Interviewer: The target is a nucleotidyltransferase domain-containing protein from Methanospirillum, possibly just one domain of it: MWQSAVQEISLDSVRIFWLDYALITERLKEILEKFKDYPEILEVWVFGSFAQLKAVPGSDIDLLLVMKESEKRLIDRIERYQDMFSDMGMSVDVFPYTIQESDLPFVQNAKRTGICIYNVSDEQVGTQGLLYLEDAAKGKRKRIR

The starting design is an 84-residue minibinder: QYVVEYRNEGGRLVIDGVKVKNEDGDEIEEIPEQPFLIEPDKNKEISEDDLLKIALFLKATFGIDNEEYLLAILEVILSYAREQ

Predicted starting complex, target first:
């Protein structure tokens, strides 16, 4: 692990580890700005444990990329986008599916349980998804009823 | 009413948080909102000074200000470390 997003503090008899959600979110913002040069990418969703705020050191970040129609095989699409996330400081799994593949149960479940962090048709949706992740990492509290 | 949720992952203690419920049993919050891992040094015992340091860290980093919740988390950490 060459540039970790894992925070650590060493106390005399214990070590404590946690993910730096703010740093991860900042790094995602930087990479997502580069997608303006990849107009085939329409949406990016984070899903899985990271989106559920249950990720720990050793967890992967799962990213659904929703893209325009492509004749390339899934594995070739993965190879095209995977290296863009190599500097995250933790493992990232990229799932680039076309809009024609959106009815697949995997894609629907990723959207249902995930958070949209990039959307070319509505930039505010992506901005709010990123703010949600950043605010949750800062320990912003639940409503008390 | 509250409960500390925790699990063992790969020989490390994960504290998922303290879940707090109202009088009707509805979960109203989880503190902190992200989990963290504790790895005790197998060659050392956790001293009372170490417990204070852990408590201060949890307050400062995760905003856990309720002393009862802090003590409950510390007890889980101590119990885990003794089993190692």
């Amino acid at each position: 692990m060459w540039q970790s997003a894992v925070q650590e503090i060493s106390l005399d008899s214990v070590r404590i580890f946690w993910l730096d959600y703010a740093l991860i979110t900042e790094r995602l913002k930087e990479i997502l700005e580069k997608f303006k040069d990849y107009p085939e990418i329409l949406e990016v969703w984070v899903f899985g444990s990271f989106a559920q705020l249950k990720a720990v050191p050793g967890s992967d970040i799962d990213l659904l990329l929703v893209m325009k129609e492509s004749e390339k095989r899934l594995i070739d699409r993965i190879e095209r986008y995977q290296d863009m996330f190599s500097d995250m400081g933790m493992s990232v799994d990229v799932f680039p599916y076309t809009i024609q593949e959106s009815d697949l149960p995997f894609v629907q479940n990723a959207k249902r349980t995930g958070i949209c962090i990039y959307n070319v048709s509505d930039e505010q949706v992506g901005t709010q998804g990123l703010l949600y992740l950043e605010d949750a990492a800062k320990g912003k509290r639940k409503r008390i009823r | 009413q509250y409960v500390v949720e925790y699990r063992n992952e790969g020989g490390r203690l994960v504290i998922d948080g303290v879940k707090v419920k109202n009088e009707d049993g509805d979960e109203i919050e989880e503190i902190p909102e992200q989990p963290f891992l504790i790895e005790p040094d197998k060659n050392k015992e956790i001293s009372e000074d170490d417990l204070l340091k852990i408590a201060l860290f949890l307050k400062a980093t995760f905003g856990i200000d309720n002393e009862e919740y802090l003590l409950a988390i510390l007890e889980v950490i101590l119990s885990y470390a003794r089993e190692q």

Where do they meet?

Designer: The structures are computer models, and all effects on binding are predicted from them, not measured. The binder's fourth strand and following loop pair with the target's backbone at S13, R15 and F17. Its first helix covers target I9, L11, V14, I16 and W18.

Interviewer: The first round substitutes R12Q, E33Q and I46V in the binder. What happens?

Designer: R12 lies on target F17 near the like-charged R15, loop residue E33 grazes target K140 to K142, and I46 rests on target V14. The variant ranks about level with the start, which remains the running best. All three replacements make only glancing contact, suggesting the original contacts contribute little.

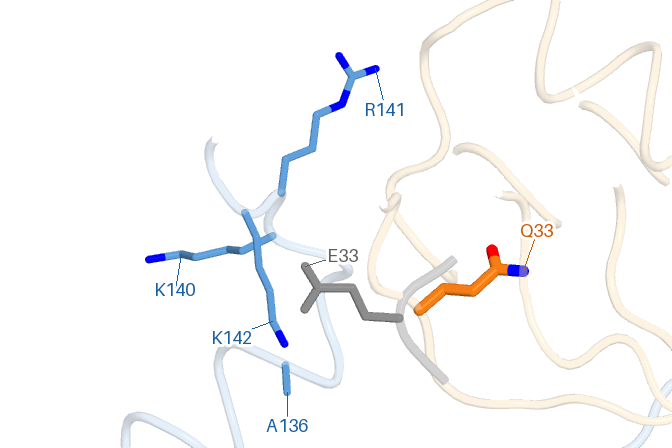
E33Q near target A136 and K140 to K142, with the old side chain gray, the new one orange and target residues blue. Only one of the repeated predictions is pictured each time, with dashes for its possible hydrogen bonds; only those that persist from model to model count as bonds in the text.

Interviewer: What about E33T, F57L and F62L?

Designer: Besides E33, this changes two helix rings: F57 against target I9, I16 and W18, and F62 against W18. Predicted binding is essentially unchanged, so the start stays. T33 remains peripheral and both leucines keep those partners, so aromatic rings seem unnecessary here.

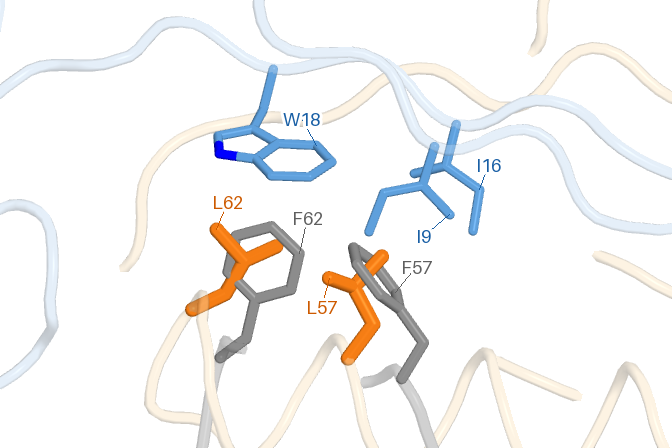
F57L and F62L with target I9, I16 and W18.

Interviewer: And F36T with P40V?

Designer: On the pairing strand, F36 brushes target I16 to W18, and P40 brushes target S13 and V14. This design ranks lower and is dropped. The replacements also touch only lightly, so their contacts explain little. Perhaps F36 supports the binder's own fold.

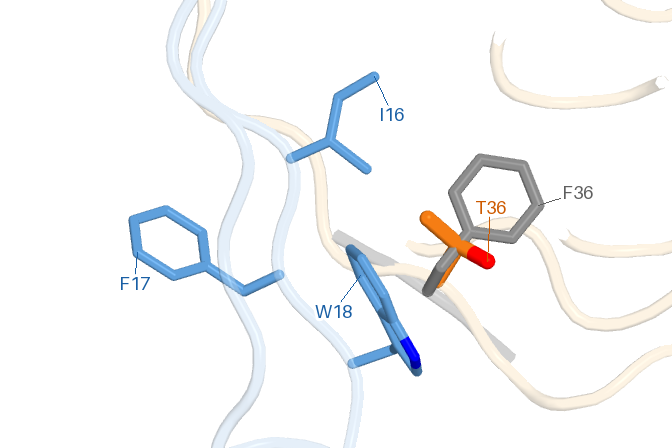
F36T beside target I16, F17 and W18.

Interviewer: How do E30L, D50Y and F62M fare?

Designer: E30 forms a salt bridge with target K54, helix residue D50 hydrogen-bonds to target S13, and F62 meets target W18. The variant is predicted to bind far worse. No reliable bound arrangement emerges, so blame cannot be assigned.

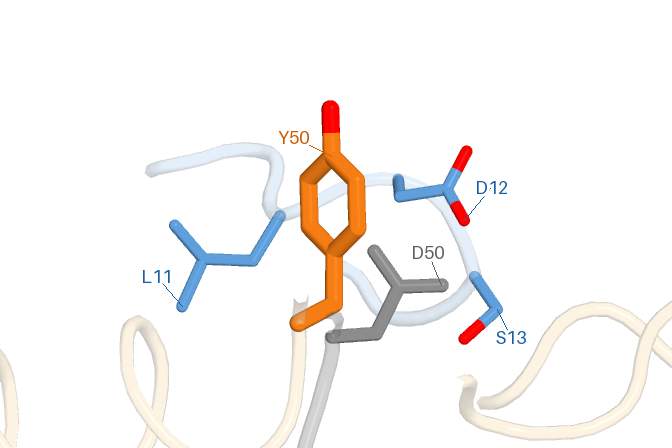
D50Y with target L11, D12 and S13.

Interviewer: What comes of E29Y and P40E?

Designer: E29, on the third strand, leans on target K142, while P40 skims target S13 and V14. The ranking hardly moves, and neither is kept. Y29 lies against target R141 instead, plausibly an even trade, and E40 stays marginal.

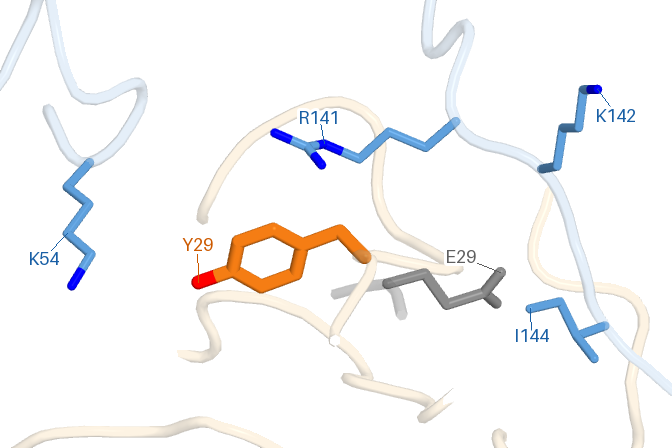
E29Y among target K54, R141, K142 and I144.

Interviewer: And E33G with T61E?

Designer: E33 has only its light contacts, and helix residue T61 sits on target W18. This is expected to be a stronger binder and becomes the running best. E61 eases off W18, while binder Q34 gains target A137 and binder K44 forms a salt bridge with target D12. Glycine's flexibility may let the loop settle, though either substitution could be responsible.

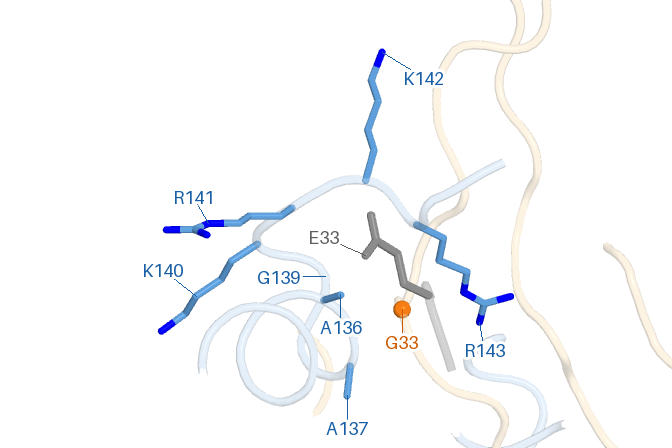
E33G near target A136, A137 and G139 to R143.

Interviewer: From there, what do G33Y and Q34A do?

Designer: G33 skims target A136 and A137, while Q34 hydrogen-bonds to the target's L19 backbone and touches its Y21 and A137. The pair ranks lower. A34 keeps only Y21, and Y33 adds little. The lost bond or a stiffer loop could explain it.

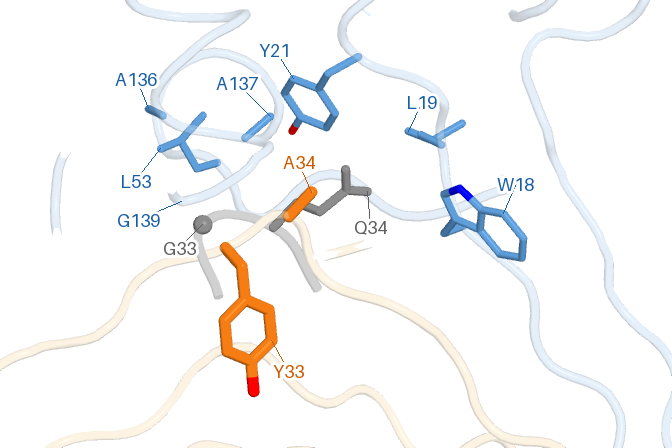
G33Y and Q34A with target L19, Y21, A136 and A137.

Interviewer: What about binder substitutions E5Y, V14A and L37R?

Designer: E5 grazes target K54, binder V14 touches target V56, and L37 lies across target F17, V56 and P57. Predicted binding is similar, so the running best stands. The binder shifts, with Y5 and A14 out of steady contact. R37 retains the backbone bond to F17 and still meets V56, perhaps using its long hydrocarbon stem in leucine's place.

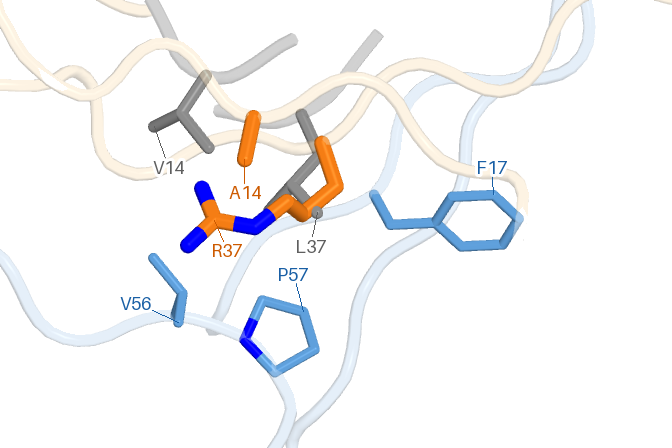
L37R and V14A with target F17, V56 and P57.

Interviewer: And a round of I28R, L37F and D50M?

Designer: I28 brushes target K142, L37 occupies that same patch, and D50 hydrogen-bonds to target S13. This is expected to be a much weaker binder. R28 has no steady partner, F37 keeps leucine's, and M50 trades the S13 bonds for contact with target L11 and D12. Losing those bonds is a plausible cost.

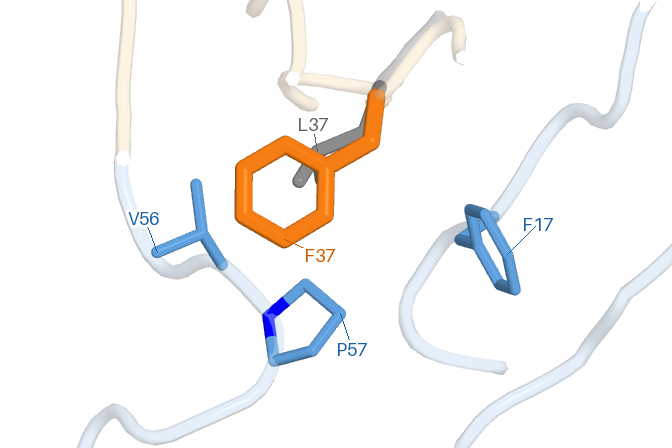
L37F against target F17, V56 and P57.

Interviewer: What if L37F comes with E27H and I46M?

Designer: Loop residue E27 has no steady partner, and I46 just reaches target S13. The design ranks far below the running best. H27 and M46 touch lightly, F37 again keeps its partners, and binder K44 loses its salt bridge. Two large drops sharing L37F suggest the rigid ring fits poorly, though neither isolates it.

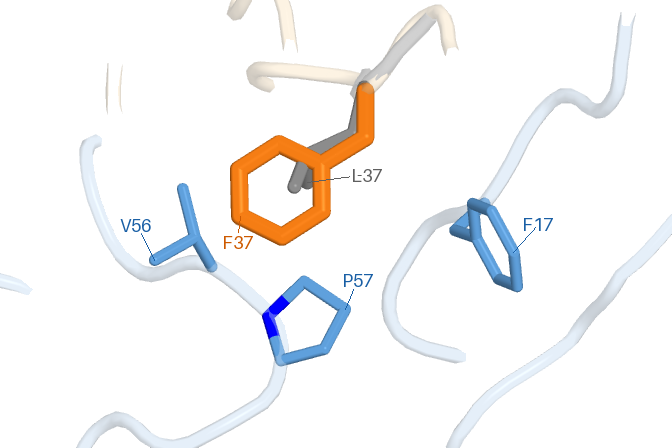
L37F beside target F17, V56 and P57.

Interviewer: How about E39M and D50N?

Designer: E39 pairs with the backbone of target R15, forms a salt bridge with it and lies on target F17. D50 bonds to target S13. The variant ranks about the same and is not adopted. M39 keeps the backbone bond and F17, and N50 keeps the S13 bonds, so these contacts may matter more than either charge.

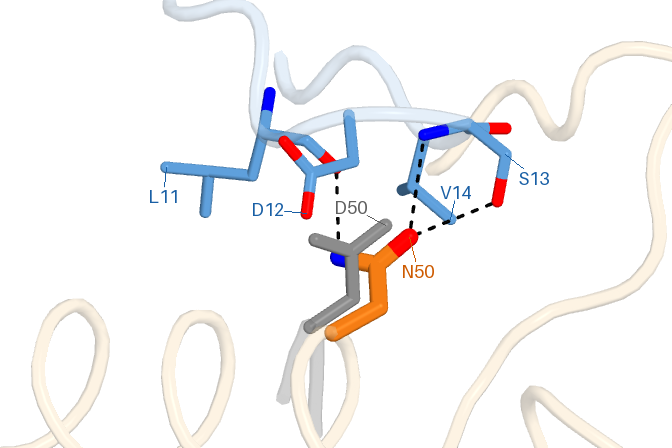
D50N with target L11 to V14.

Interviewer: And Q34W with D50K?

Designer: Q34 bonds to the target's L19 backbone, and D50 to both backbone and side chain of target S13. The result is predicted to bind worse. The binder shifts and both bonds to the backbone vanish, although W34 still meets target Y21 and A137 and K50 still reaches S13. Larger side chains may disturb the bonding geometry.

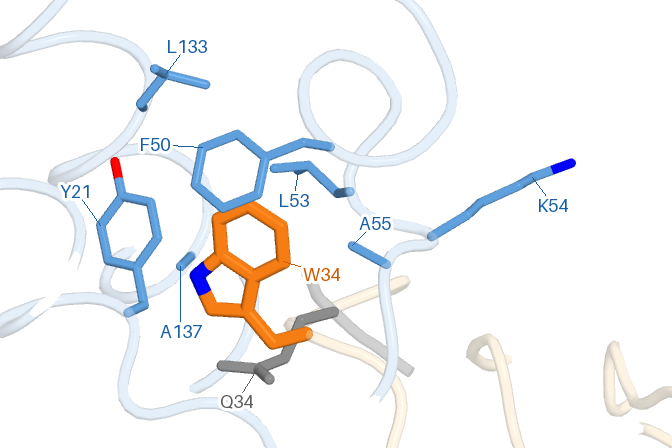
Q34W among target Y21, L53, L133 and A137.

Interviewer: What follows from K19D and E39W?

Designer: K19, on the second strand, has no steady target contact, while E39 engages target R15 and F17. This ranks lower. D19 stays uninvolved and W39 keeps only the backbone bond, so losing both the salt bridge and the packing is the likely cause.

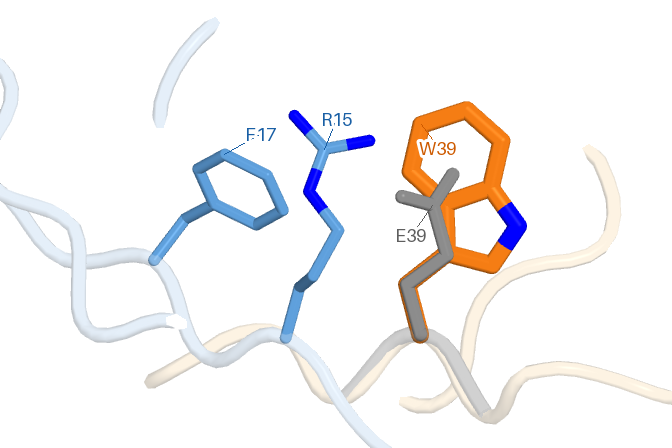
E39W with target R15 and F17.

Interviewer: What about P40V, I54V and F57L?

Designer: P40 skims target S13 and V14. In the helix, I54 touches target L11, V14 and I16, and F57 covers target I9, I16 and W18. The design is predicted to bind better, and all three carry forward. V40 remains marginal, V54 keeps only I16, L57 keeps its partners, and binder I46 regains target V14. Smaller hydrophobics may seat the helix better, but P40V and F57L appeared earlier without a gain, so context may matter.

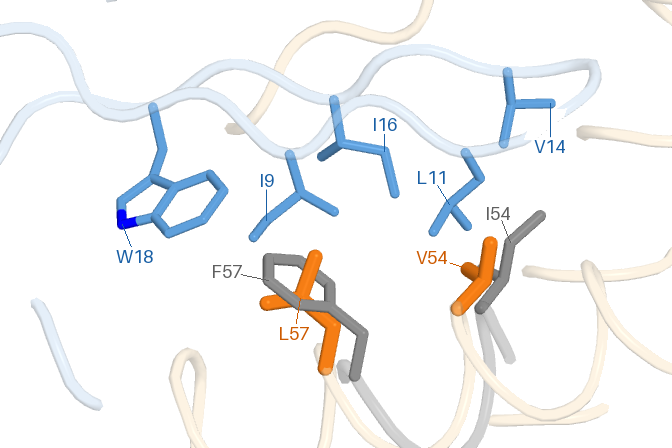
I54V and F57L against target I9, L11, V14, I16 and W18.

Interviewer: And P32L, D41N and K53V?

Designer: Loop residue P32 has no steady partner, D41 pairs with the target's S13 backbone, and helix residue K53 touches target L11. This ranks higher and becomes the running best. N41 and V53 preserve those contacts, while L32's backbone bonds to target R143. Removing proline may free the loop, and valine may suit the nonpolar L11, but the credit cannot be divided.

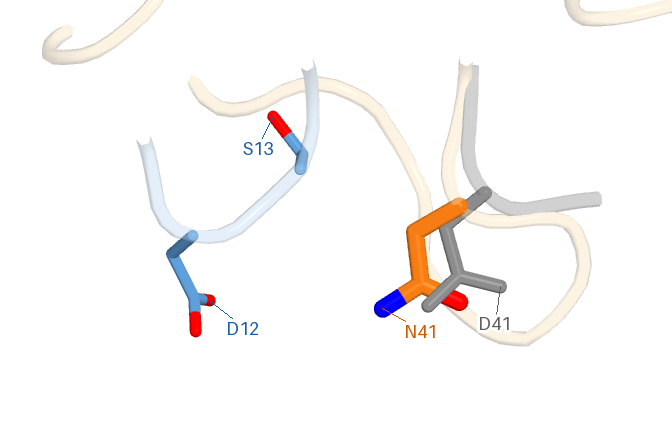
D41N beside target D12 and S13.

Interviewer: How do E39D and V53A compare?

Designer: E39 holds target R15 and F17, and V53 meets target L11. Binding is predicted to be far worse. A53 still meets L11, and D39 keeps the salt bridge but loses F17, suggesting that reach matters beyond charge. The binder's contacts with target R143 also disappear.

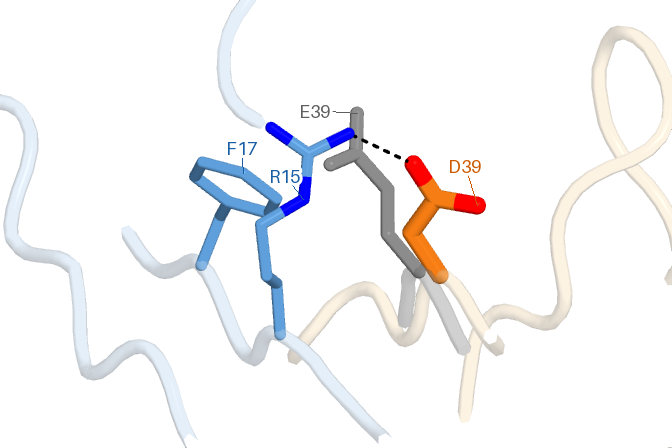
E39D with target R15 and F17.

Interviewer: What about R12M, F36N and K44R?

Designer: R12 grazes target F17, F36 grazes target I16 to W18, and loop residue K44 forms a salt bridge with target D12. The variant ranks much lower. M12 and R44 lack steady contacts, N36 touches lightly, and the hold on target R143 goes. Losing the bridge or the hydrophobic ring could each contribute.

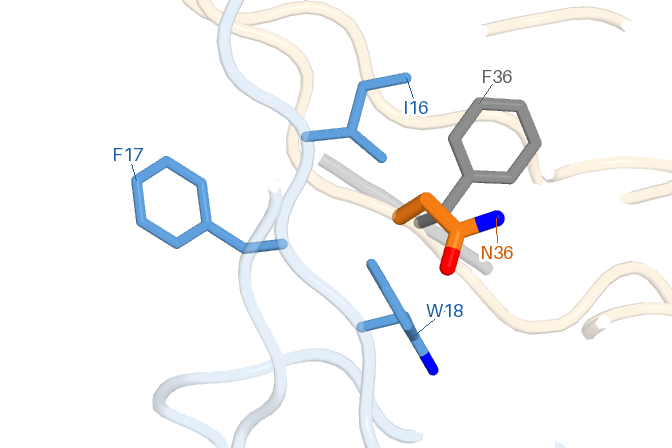
F36N beside target I16, F17 and W18.

Interviewer: And N8A, K44R and F62P?

Designer: N8 has no steady partner, K44 pairs with target D12, and F62 rests on target W18. A far weaker binder is expected. A8 stays uninvolved, R44 touches D12 without the bridge, and P62 leaves W18. Contacts with target R143 go too. Proline may also distort the helix end.

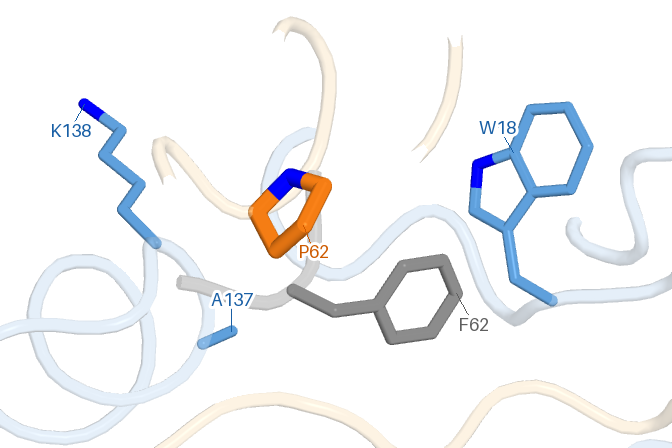
F62P with target W18, A137 and K138.

Interviewer: What do L57M and F62R give?

Designer: L57 covers target I9, I16 and W18, and F62 shares W18. This is predicted to bind much worse. M57 keeps its partners, but R62 leaves W18 and the target R143 contacts are lost again. Replacing a hydrophobic contact with a charge is the likelier problem.

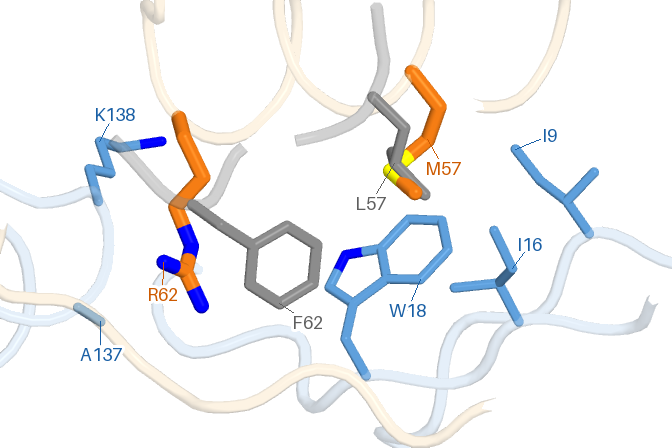
L57M and F62R with target I9, I16, W18, A137 and K138.

Interviewer: Which design is best overall?

Designer: The one carrying P32L, E33G, P40V, D41N, K53V, I54V, F57L and T61E. It ranks far above the start, with a confidently predicted interface: QYVVEYRNEGGRLVIDGVKVKNEDGDEIEEILGQPFLIEVNKNKEISEDDLLVVALLLKAEFGIDNEEYLLAILEVILSYAREQ

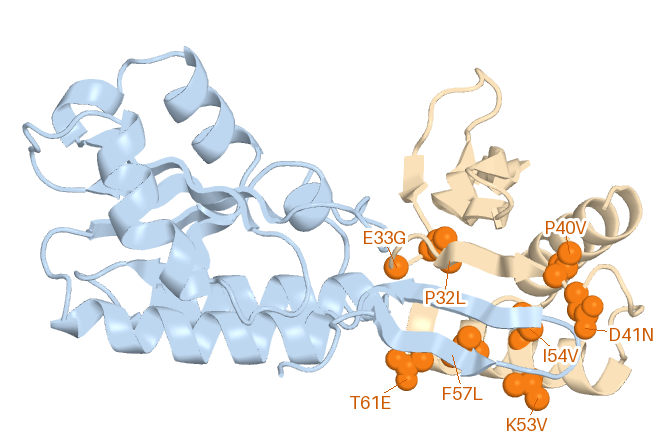
The final complex, with the target pale blue, the binder pale orange and side chains changed from the start as orange spheres.

Interviewer: What does this target want from a binder?

Designer: The predictions favor backbone pairing from binder positions 37, 39 and 41 to target F17, R15 and S13. Position 37 suits leucine and tolerates arginine, while 39 suits a long, flexible side chain that reaches F17, such as glutamate or methionine. On the binder's helix, they favor modest hydrophobics at 53, 54 and 57 over target I9, L11, I16 and W18, with phenylalanine or leucine at 62 against W18.

Around that core, they favor binder Q34 bonding to target L19, binder K44 by target D12, and aspartate or asparagine at 50 for target S13. The binder's L32 and G33 offer their backbone to target R143.

They disfavor binders with phenylalanine at 37, aspartate or tryptophan at 39, small polar residues at 36, arginine at 44, large residues at 50, and proline or arginine at 62. Each of those came with other substitutions, so the individual preferences remain inferences.